User: Which surface does the minibinder cover on this DNA-binding protein from Micrococcales?

Target: MWREAVGHELRGERTTQARTLADVARRAGVSTQYLSEIERGRKEPSSEVLEAVGSALSLTLLDLTSRVSGALARGAGDGARLLAA

Starting binder: HNLHLSNADIYYIESGAGFFVDVVQMLARQGFGVEDLQKYSEELLEKLARKDPELFKEVIKLAEEIANAEGDEEKQEKLLKELIKKLKELKAQ

Folding the sequences together gives this model.
């Protein structure tokens, strides 16, 4: 699902940057619990919240959507198949 | 137990268990000894929370306080001791 893929990409980037939930949440203006819920795919953030969290990680919305689309395509498993978002 | 859990209670328990695990990972990266916390999988926490949702809310409140105290290692250590104590109470239910 898109929500789960977005959360996974955000957690992956935060981990790559060695940043904590608390630091990213503070910079994005959300609670630590809410960021955790987003990363685990339990909440679908508004575009404004998504942009704020992405910006805290130095990701544009375009960067994030490209990563998520690529991850979904790789998860398809059979190569040539295209999944419409 | 004769407790009836609402859908909102179930969401809180599942989200809280996940958040707890995230806080434990954060503490481990900061160099805290987390052996006493790593015993609590998401599944175990959810099971314990269903038996005593109010005590579980106290556990999650402590976890949030620890996360919000990042940068104050002394405060985090004090809260961690409280968290371990509260978890033992929850497990004893």
């Amino acid at each position: 699902m898109w929500r789960e893929a977005v959360g996974h990409e955000l957690r992956g980037e935060r981990t790559t940057q060695a940043r904590t939930l608390a630091d990213v949440a503070r910079r994005a203006g959300v609670s630590t619990q809410y960021l955790s819920e987003i990363e685990r795919g339990r909440k679908e953030p508004s575009s404004e919240v998504l942009e704020a969290v992405g910006s805290a990680l130095s990701l544009t919305l375009l960067d994030l959507t490209s990563r998520v689309s690529g991850a979904l395509a790789r998860g398809a498993g059979d190569g040539a198949r295209l999944l419409a978002a | 137990h004769n407790l009836h859990l609402s859908n909102a209670d179930i969401y809180y328990i599942e989200s809280g268990a996940g958040f707890f695990v995230d806080v434990v990972q954060m503490l481990a990266r900061q160099g805290f000894g987390v052996e006493d916390l790593q015993k609590y999988s998401e599944e175990l926490l959810e099971k314990l929370a269903r038996k005593d949702p109010e005590l579980f809310k106290e556990v999650i409140k402590l976890a949030e306080e620890i996360a919000n105290a990042e940068g104050d290692e002394e405060k985090q250590e004090k809260l961690l001791k409280e968290l371990i104590k509260k978890l033992k109470e929850l497990k004893a239910q």

Model: It covers a mostly helical patch, where the target's Arg11, Arg14, Arg40 and Arg42 flank a stretch formed by Thr20, Leu21, Ala22, Thr32, Gln33, Ser36 and Glu37. The binder lays its first helix across this surface. All structures and outcomes here are computed predictions, with each interface judged by a model and nothing measured.

User: The starting binder is the first baseline. What happens with Glu14 to Lys and Glu42 to Ala?

Model: This candidate is less likely to bind, by the model. In the baseline, Glu14 on helix 1 forms a salt bridge with the target's Arg42, and Glu42 on helix 3 forms one with its Arg40. Lysine reverses one charge and alanine removes the other. No reliable placement emerges, and the two effects cannot be separated.

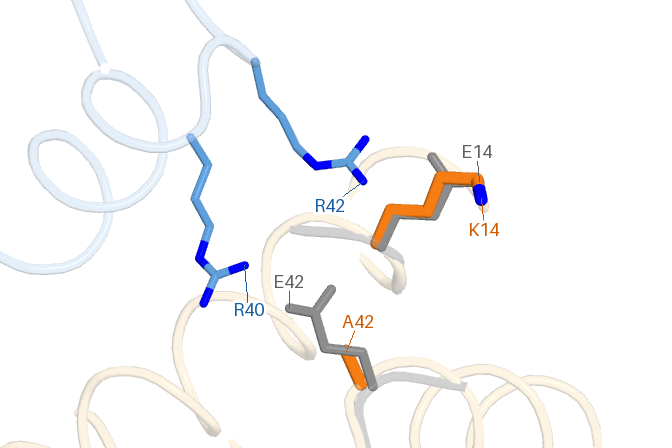
Glu14 to Lys and Glu42 to Ala are overlaid on the baseline pose near target Arg40 and Arg42, with old side chains gray, new ones orange and target residues blue. In every panel, a dashed line is a polar contact in that particular model; the description keeps to bonds found in a majority of the models.

User: And Glu14 to Lys with Phe19 to Gly and Met26 to Arg?

Model: These are expected to reduce affinity, and the binder's position becomes uncertain. Glycine removes a ring that rests against the target's Thr32 and Gln33. Arginine replaces a methionine beside its Thr20 and, like the lysine, brings positive charge toward an arginine-rich surface. Any of these could contribute.

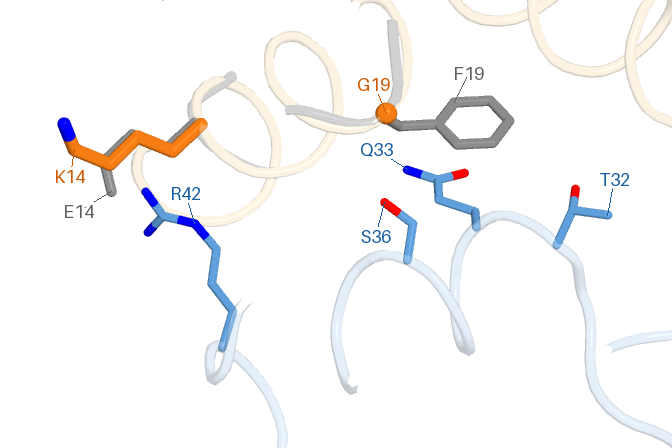
Phe19 to Gly and Glu14 to Lys are overlaid on the baseline pose near target Thr32, Gln33, Ser36 and Arg42.

User: What about His4 to Asn and Phe19 to Tyr?

Model: By the model, this candidate is far more likely to bind, and it becomes the baseline. Tyr19 keeps the ring's contacts with the target's Thr32 and Gln33, reaches its Leu21 and Ser36, and hydrogen-bonds to Thr32. The binder's Asp22 loses touch with Leu21. Loop position 4 makes no lasting contact either way, so tyrosine is the likelier cause, its hydroxyl suiting this partly polar site.

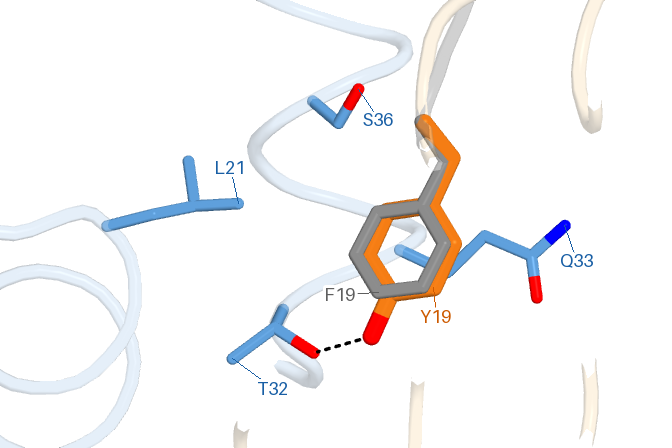
Phe19 to Tyr is shown with target Leu21, Thr32, Gln33 and Ser36.

User: How does Gly18 to Ile fare?

Model: A large reduction in affinity is expected. Gly18, on helix 1, lies close enough to the target's Arg40 for a backbone hydrogen bond. With isoleucine, the model cannot settle on a complex, probably because a branched side chain prevents that close approach.

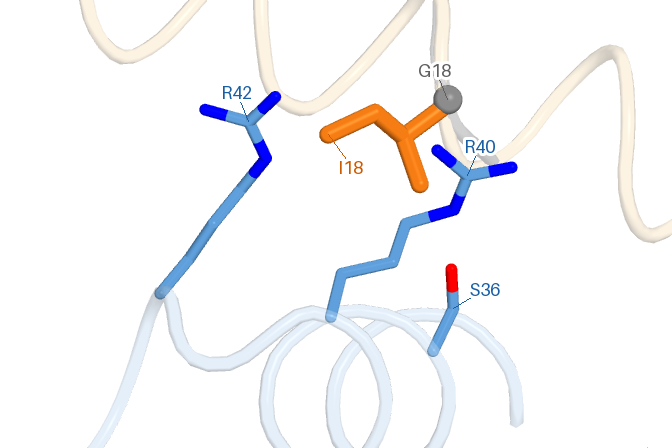
Gly18 to Ile is overlaid on the baseline pose near target Ser36, Arg40 and Arg42.

User: What about Tyr19 to Phe, Arg29 to Ala and Leu87 to Ile?

Model: The model makes this candidate less likely to bind. Phe19 retains the target's Thr32 and Gln33 but loses the hydrogen bond and the reach to Leu21 and Ser36, although the binder's Asp22 regains Leu21. Ala29 gives up arginine's packing and backbone hydrogen bond with target Ala18. Position 87 stays off the interface. The result fits a useful tyrosine hydroxyl, without isolating it.

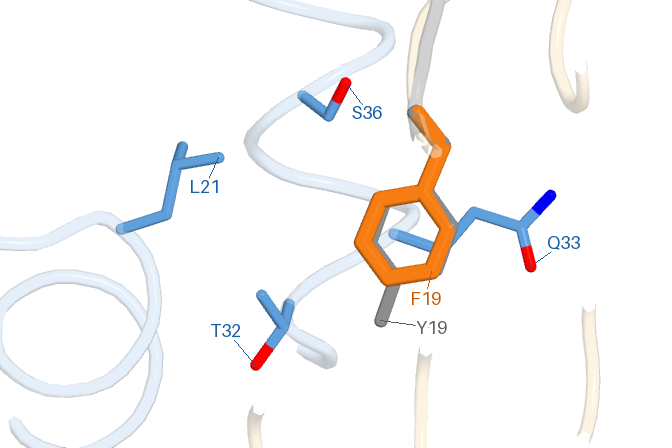
Tyr19 to Phe is shown with target Leu21, Thr32, Gln33 and Ser36.

User: And Gly18 to Gln?

Model: It is expected to reduce affinity sharply. Glutamine can form hydrogen bonds, yet no dependable arrangement replaces glycine's close approach to the target's Arg40. Since a polar and a nonpolar side chain fare alike, lack of room is the likely problem.

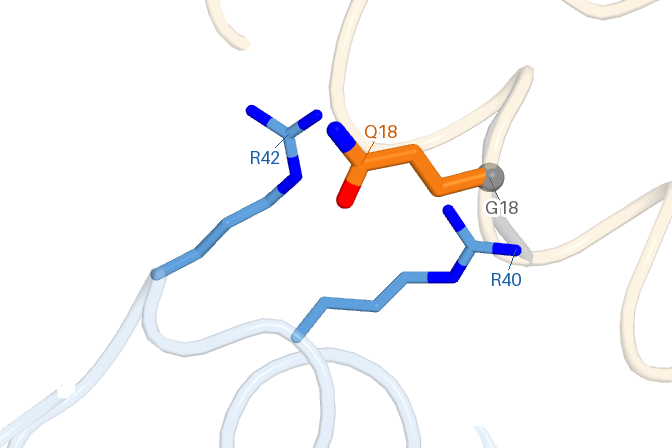
Gly18 to Gln is overlaid on the baseline pose near target Arg40 and Arg42.

User: What do Glu14 to Asp and Glu64 to Val do?

Model: They leave the design much less likely to bind, by the model, with no clear docking position. Aspartate keeps the charge facing the target's Arg42 but shortens its reach. Valine replaces a helix 4 glutamate that only grazes target Thr32. Both new residues favor helices less, which might matter, but the contacts do not identify a cause.

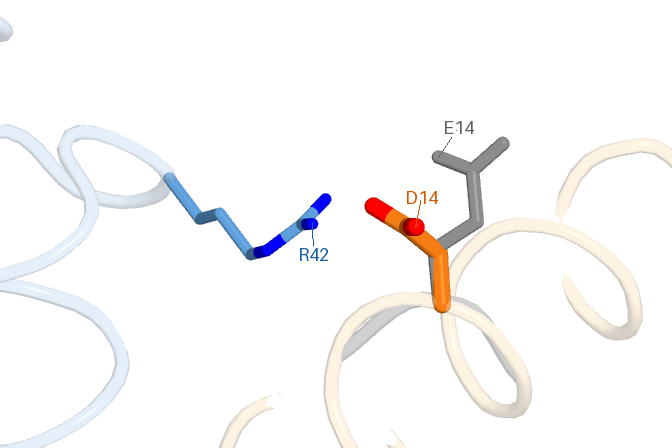
Glu14 to Asp is overlaid on the baseline pose near target Arg42.

User: How about Gly16 to Ala, Met26 to Asp and Leu62 to Ile?

Model: Together they are expected to enhance affinity, and all three enter the baseline. Met26 rests against the target's Thr20 and Ala22. Asp26 keeps Thr20 and adds a salt bridge to its Arg14 and a hydrogen bond to its Leu21 backbone. That charge pairing plausibly helps, though Ala16, which brushes target Gln33, may also steady helix 1. Position 62 makes no lasting contact.

Elsewhere, the binder's Asp22, Arg29 and Gln30 gain contacts with target Leu21, the Arg19 backbone and Thr20, respectively. Its Tyr11 loses a hydrogen bond to target Glu37, and its Ala67 eases away from Thr32.

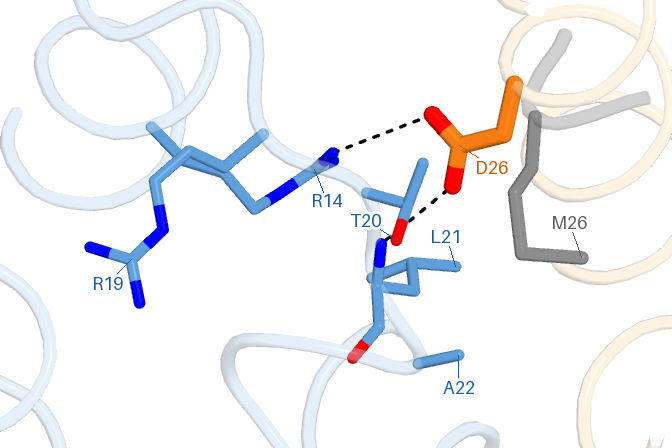
Met26 to Asp is shown with target Arg14, Arg19, Thr20, Leu21 and Ala22.

User: What follows from Tyr19 to Phe, Asp26 to Met and Gln38 to Glu?

Model: Affinity is expected to fall steeply, and the predicted placement is unreliable. The mutations remove both the hydroxyl that bonds to the target's Thr32 and the charge that pairs with its Arg14. Those losses seem more relevant than Gln38, which sits on helix 2 without a steady target contact.

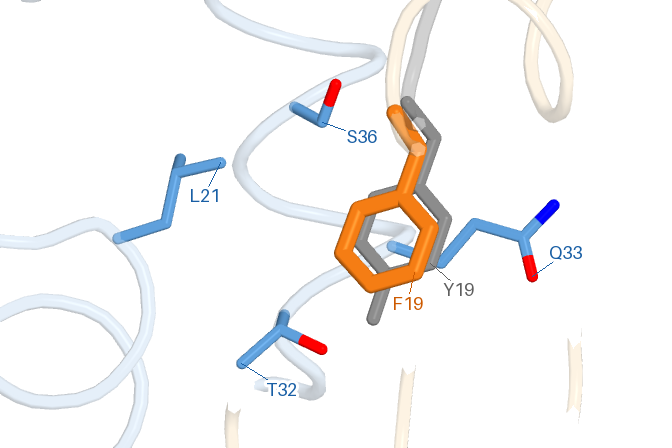
Tyr19 to Phe is shown with target Leu21, Thr32, Gln33 and Ser36.

User: And Arg29 to Ala, Glu46 to Val and Ala49 to Gly?

Model: This candidate is far less likely to bind, by the model, which cannot place it with confidence. Arg29 sits near the like charge of the target's Arg14, but also touches its Ala18 and hydrogen-bonds to its Arg19 backbone. Alanine cannot reach that far. Positions 46 and 49 lie off the interface, though valine and glycine could weaken helix 3, so the cause remains open.

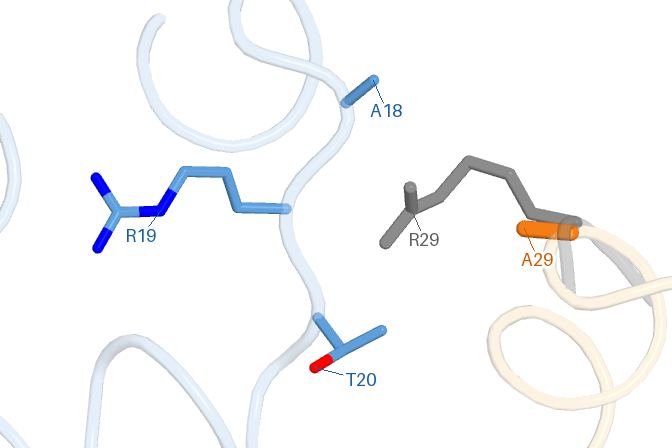
Arg29 to Ala is overlaid on the baseline pose near target Ala18, Arg19 and Thr20.

User: What does Leu44 to Glu do?

Model: It is expected to enhance affinity and is carried into the baseline. Neither side chain at this helix 3 position makes a lasting target contact, and the binder's Arg29 loses its hydrogen bond to the target's Arg19 backbone. The contacts do not explain the gain, although extra negative charge might suit the target's arginines from a distance.

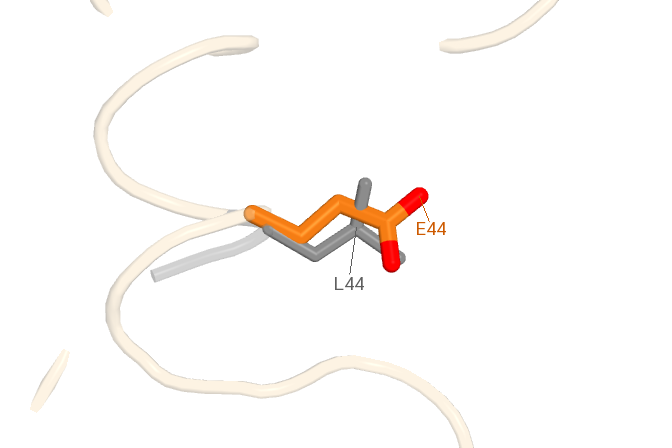
Leu44 to Glu is shown with no target residue close enough to draw.

User: And Glu14 to Gln alone?

Model: Expected affinity is essentially unchanged, so the baseline keeps glutamate. The salt bridge to the target's Arg42 gives way to a glancing contact. That bridge therefore appears dispensable when a polar side chain of similar size takes over, and its loss alone is unlikely to explain the earlier setbacks involving position 14.

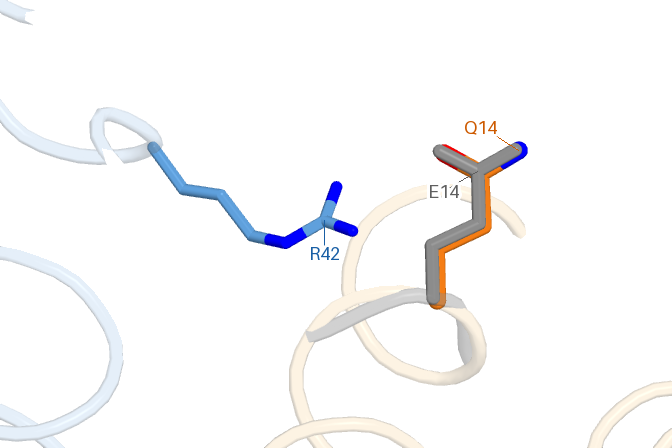
Glu14 to Gln is shown with target Arg42.

User: What about Ala16 to Gln, Val21 to Leu and Ala67 to His?

Model: The design becomes much less likely to bind, by the model, despite new contacts. Gln16 hydrogen-bonds to the target's Gln33, which alanine only brushes. His67 presses against its Ala22 and Thr32 and hydrogen-bonds to Thr32, where alanine makes only light contact. The binder's Leu21, like valine, skims target Arg40.

The binder's Ser15 and Asp26 also gain contacts, and its Asp22 moves away from the like charge of target Glu39, but its Tyr19 loses target Leu21. Three larger side chains may disturb the fit, though the contacts give no clear explanation.

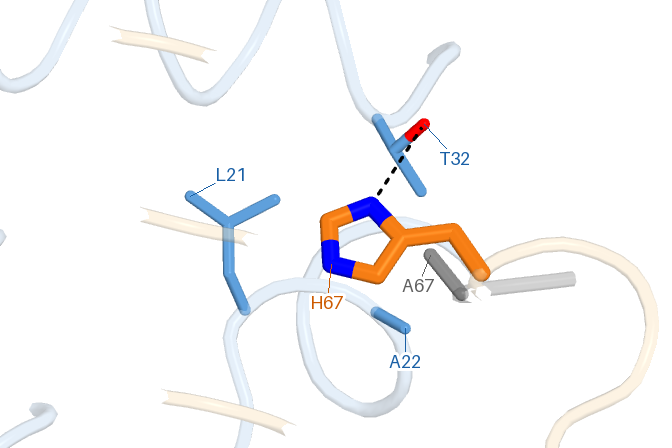
Ala67 to His is shown with target Leu21, Ala22 and Thr32.

User: How does Asp22 to Asn fare?

Model: This mutation is expected to reduce affinity greatly. Asp22, on helix 1, forms salt bridges with the target's Arg11 and Arg40, hydrogen-bonds to its Ser36 and touches its Leu21, despite target Glu39 nearby. Asparagine has nearly the same shape but no charge, and yields no trustworthy complex. The charge thus seems central.

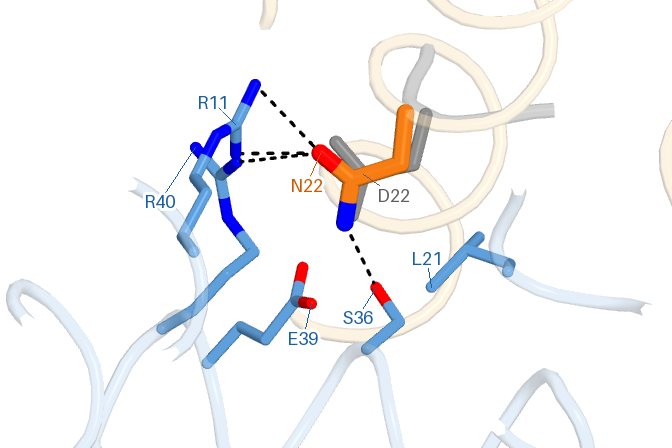
Asp22 to Asn is shown with target Arg11, Leu21, Ser36, Glu39 and Arg40.

User: And Tyr12 to Phe, Glu14 to Ile and Glu42 to Phe?

Model: Binding is far less likely, by the model, and the docking is unresolved. Tyr12 only grazes the target's Gln33, while the glutamates pair with its Arg42 and Arg40. Since glutamine is tolerated at 14, the trouble may be the nonpolar replacements or the lost bridge to Arg40.

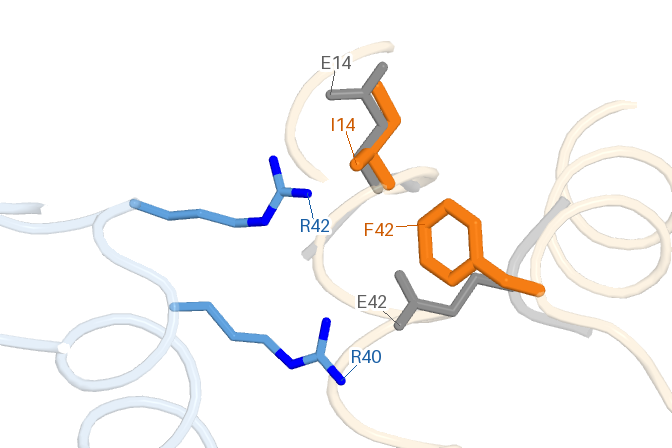
Glu14 to Ile and Glu42 to Phe are overlaid on the baseline pose near target Arg40 and Arg42.

User: What does Gly18 to Gln do on the present baseline?

Model: Here too, a large loss of affinity is expected, with no convincing placement. The mutations adopted in between apparently make no extra room where glycine's backbone bonds to the target's Arg40.

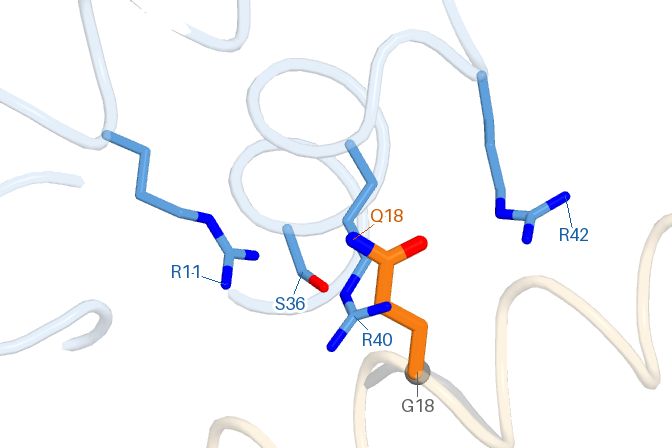
Gly18 to Gln is overlaid on the baseline pose near target Arg11, Ser36, Arg40 and Arg42.

User: And Asp22 to Leu?

Model: The model rates it much less likely to bind and finds no stable placement. Leucine could in principle rest against the target's Leu21, but cannot pair with its Arg11 and Arg40 or hydrogen-bond to Ser36. As with asparagine, the missing charge is the likely reason.

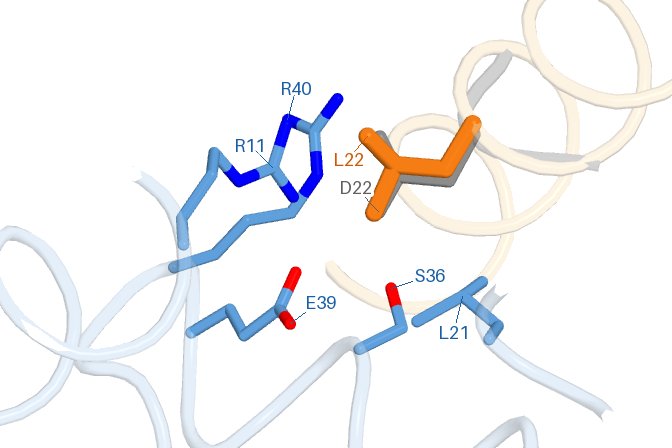
Asp22 to Leu is overlaid on the baseline pose near target Arg11, Leu21, Ser36, Glu39 and Arg40.

User: Which design is best overall?

Model: The best carries His4 to Asn, Gly16 to Ala, Phe19 to Tyr, Met26 to Asp, Leu44 to Glu and Leu62 to Ile. By the model, it is far more likely to bind than the start, and its interface is confidently predicted.

Final binder: HNLNLSNADIYYIESAAGYFVDVVQDLARQGFGVEDLQKYSEEELEKLARKDPELFKEVIKIAEEIANAEGDEEKQEKLLKELIKKLKELKAQ

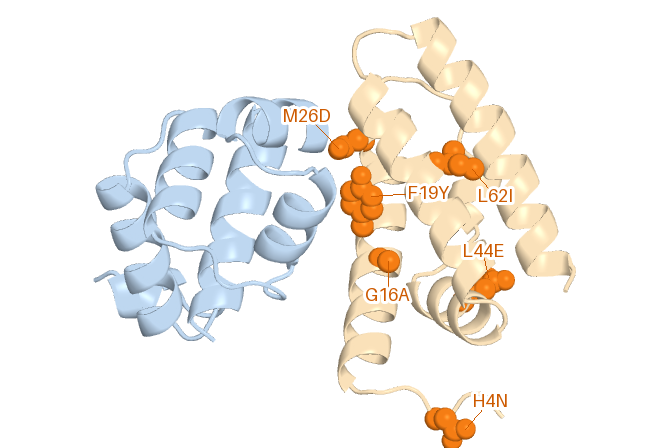
The final complex shows the target in pale blue and the binder in pale orange, with side chains that differ from the start as orange spheres.

User: What does this target want from a binder?

Model: The predictions favor a closely seated helix that offers acidic side chains to the target's arginines. Single mutations give the firmest support to the binder's Asp22, bridging target Arg11 and Arg40, and its Gly18, allowing a close approach to Arg40. Grouped mutations also favor Tyr19, whose ring and hydroxyl meet target Thr32, and Asp26, which pairs with target Arg14.

Around that core, the binder's Glu42 pairs with target Arg40, its Tyr11 lies against Arg42 and Lys43, and its Gln30 and Glu70 meet Thr20, though none is tested alone. Binder position 14 accepts glutamate or glutamine.

The predictions argue against bulk at 18 and neutral residues at 22. More tentatively, they disfavor added positive charge on the binding face, removing the hydroxyl at 19, trimming Arg29, and enlarging positions 16, 21 and 67 together, even when that adds contacts.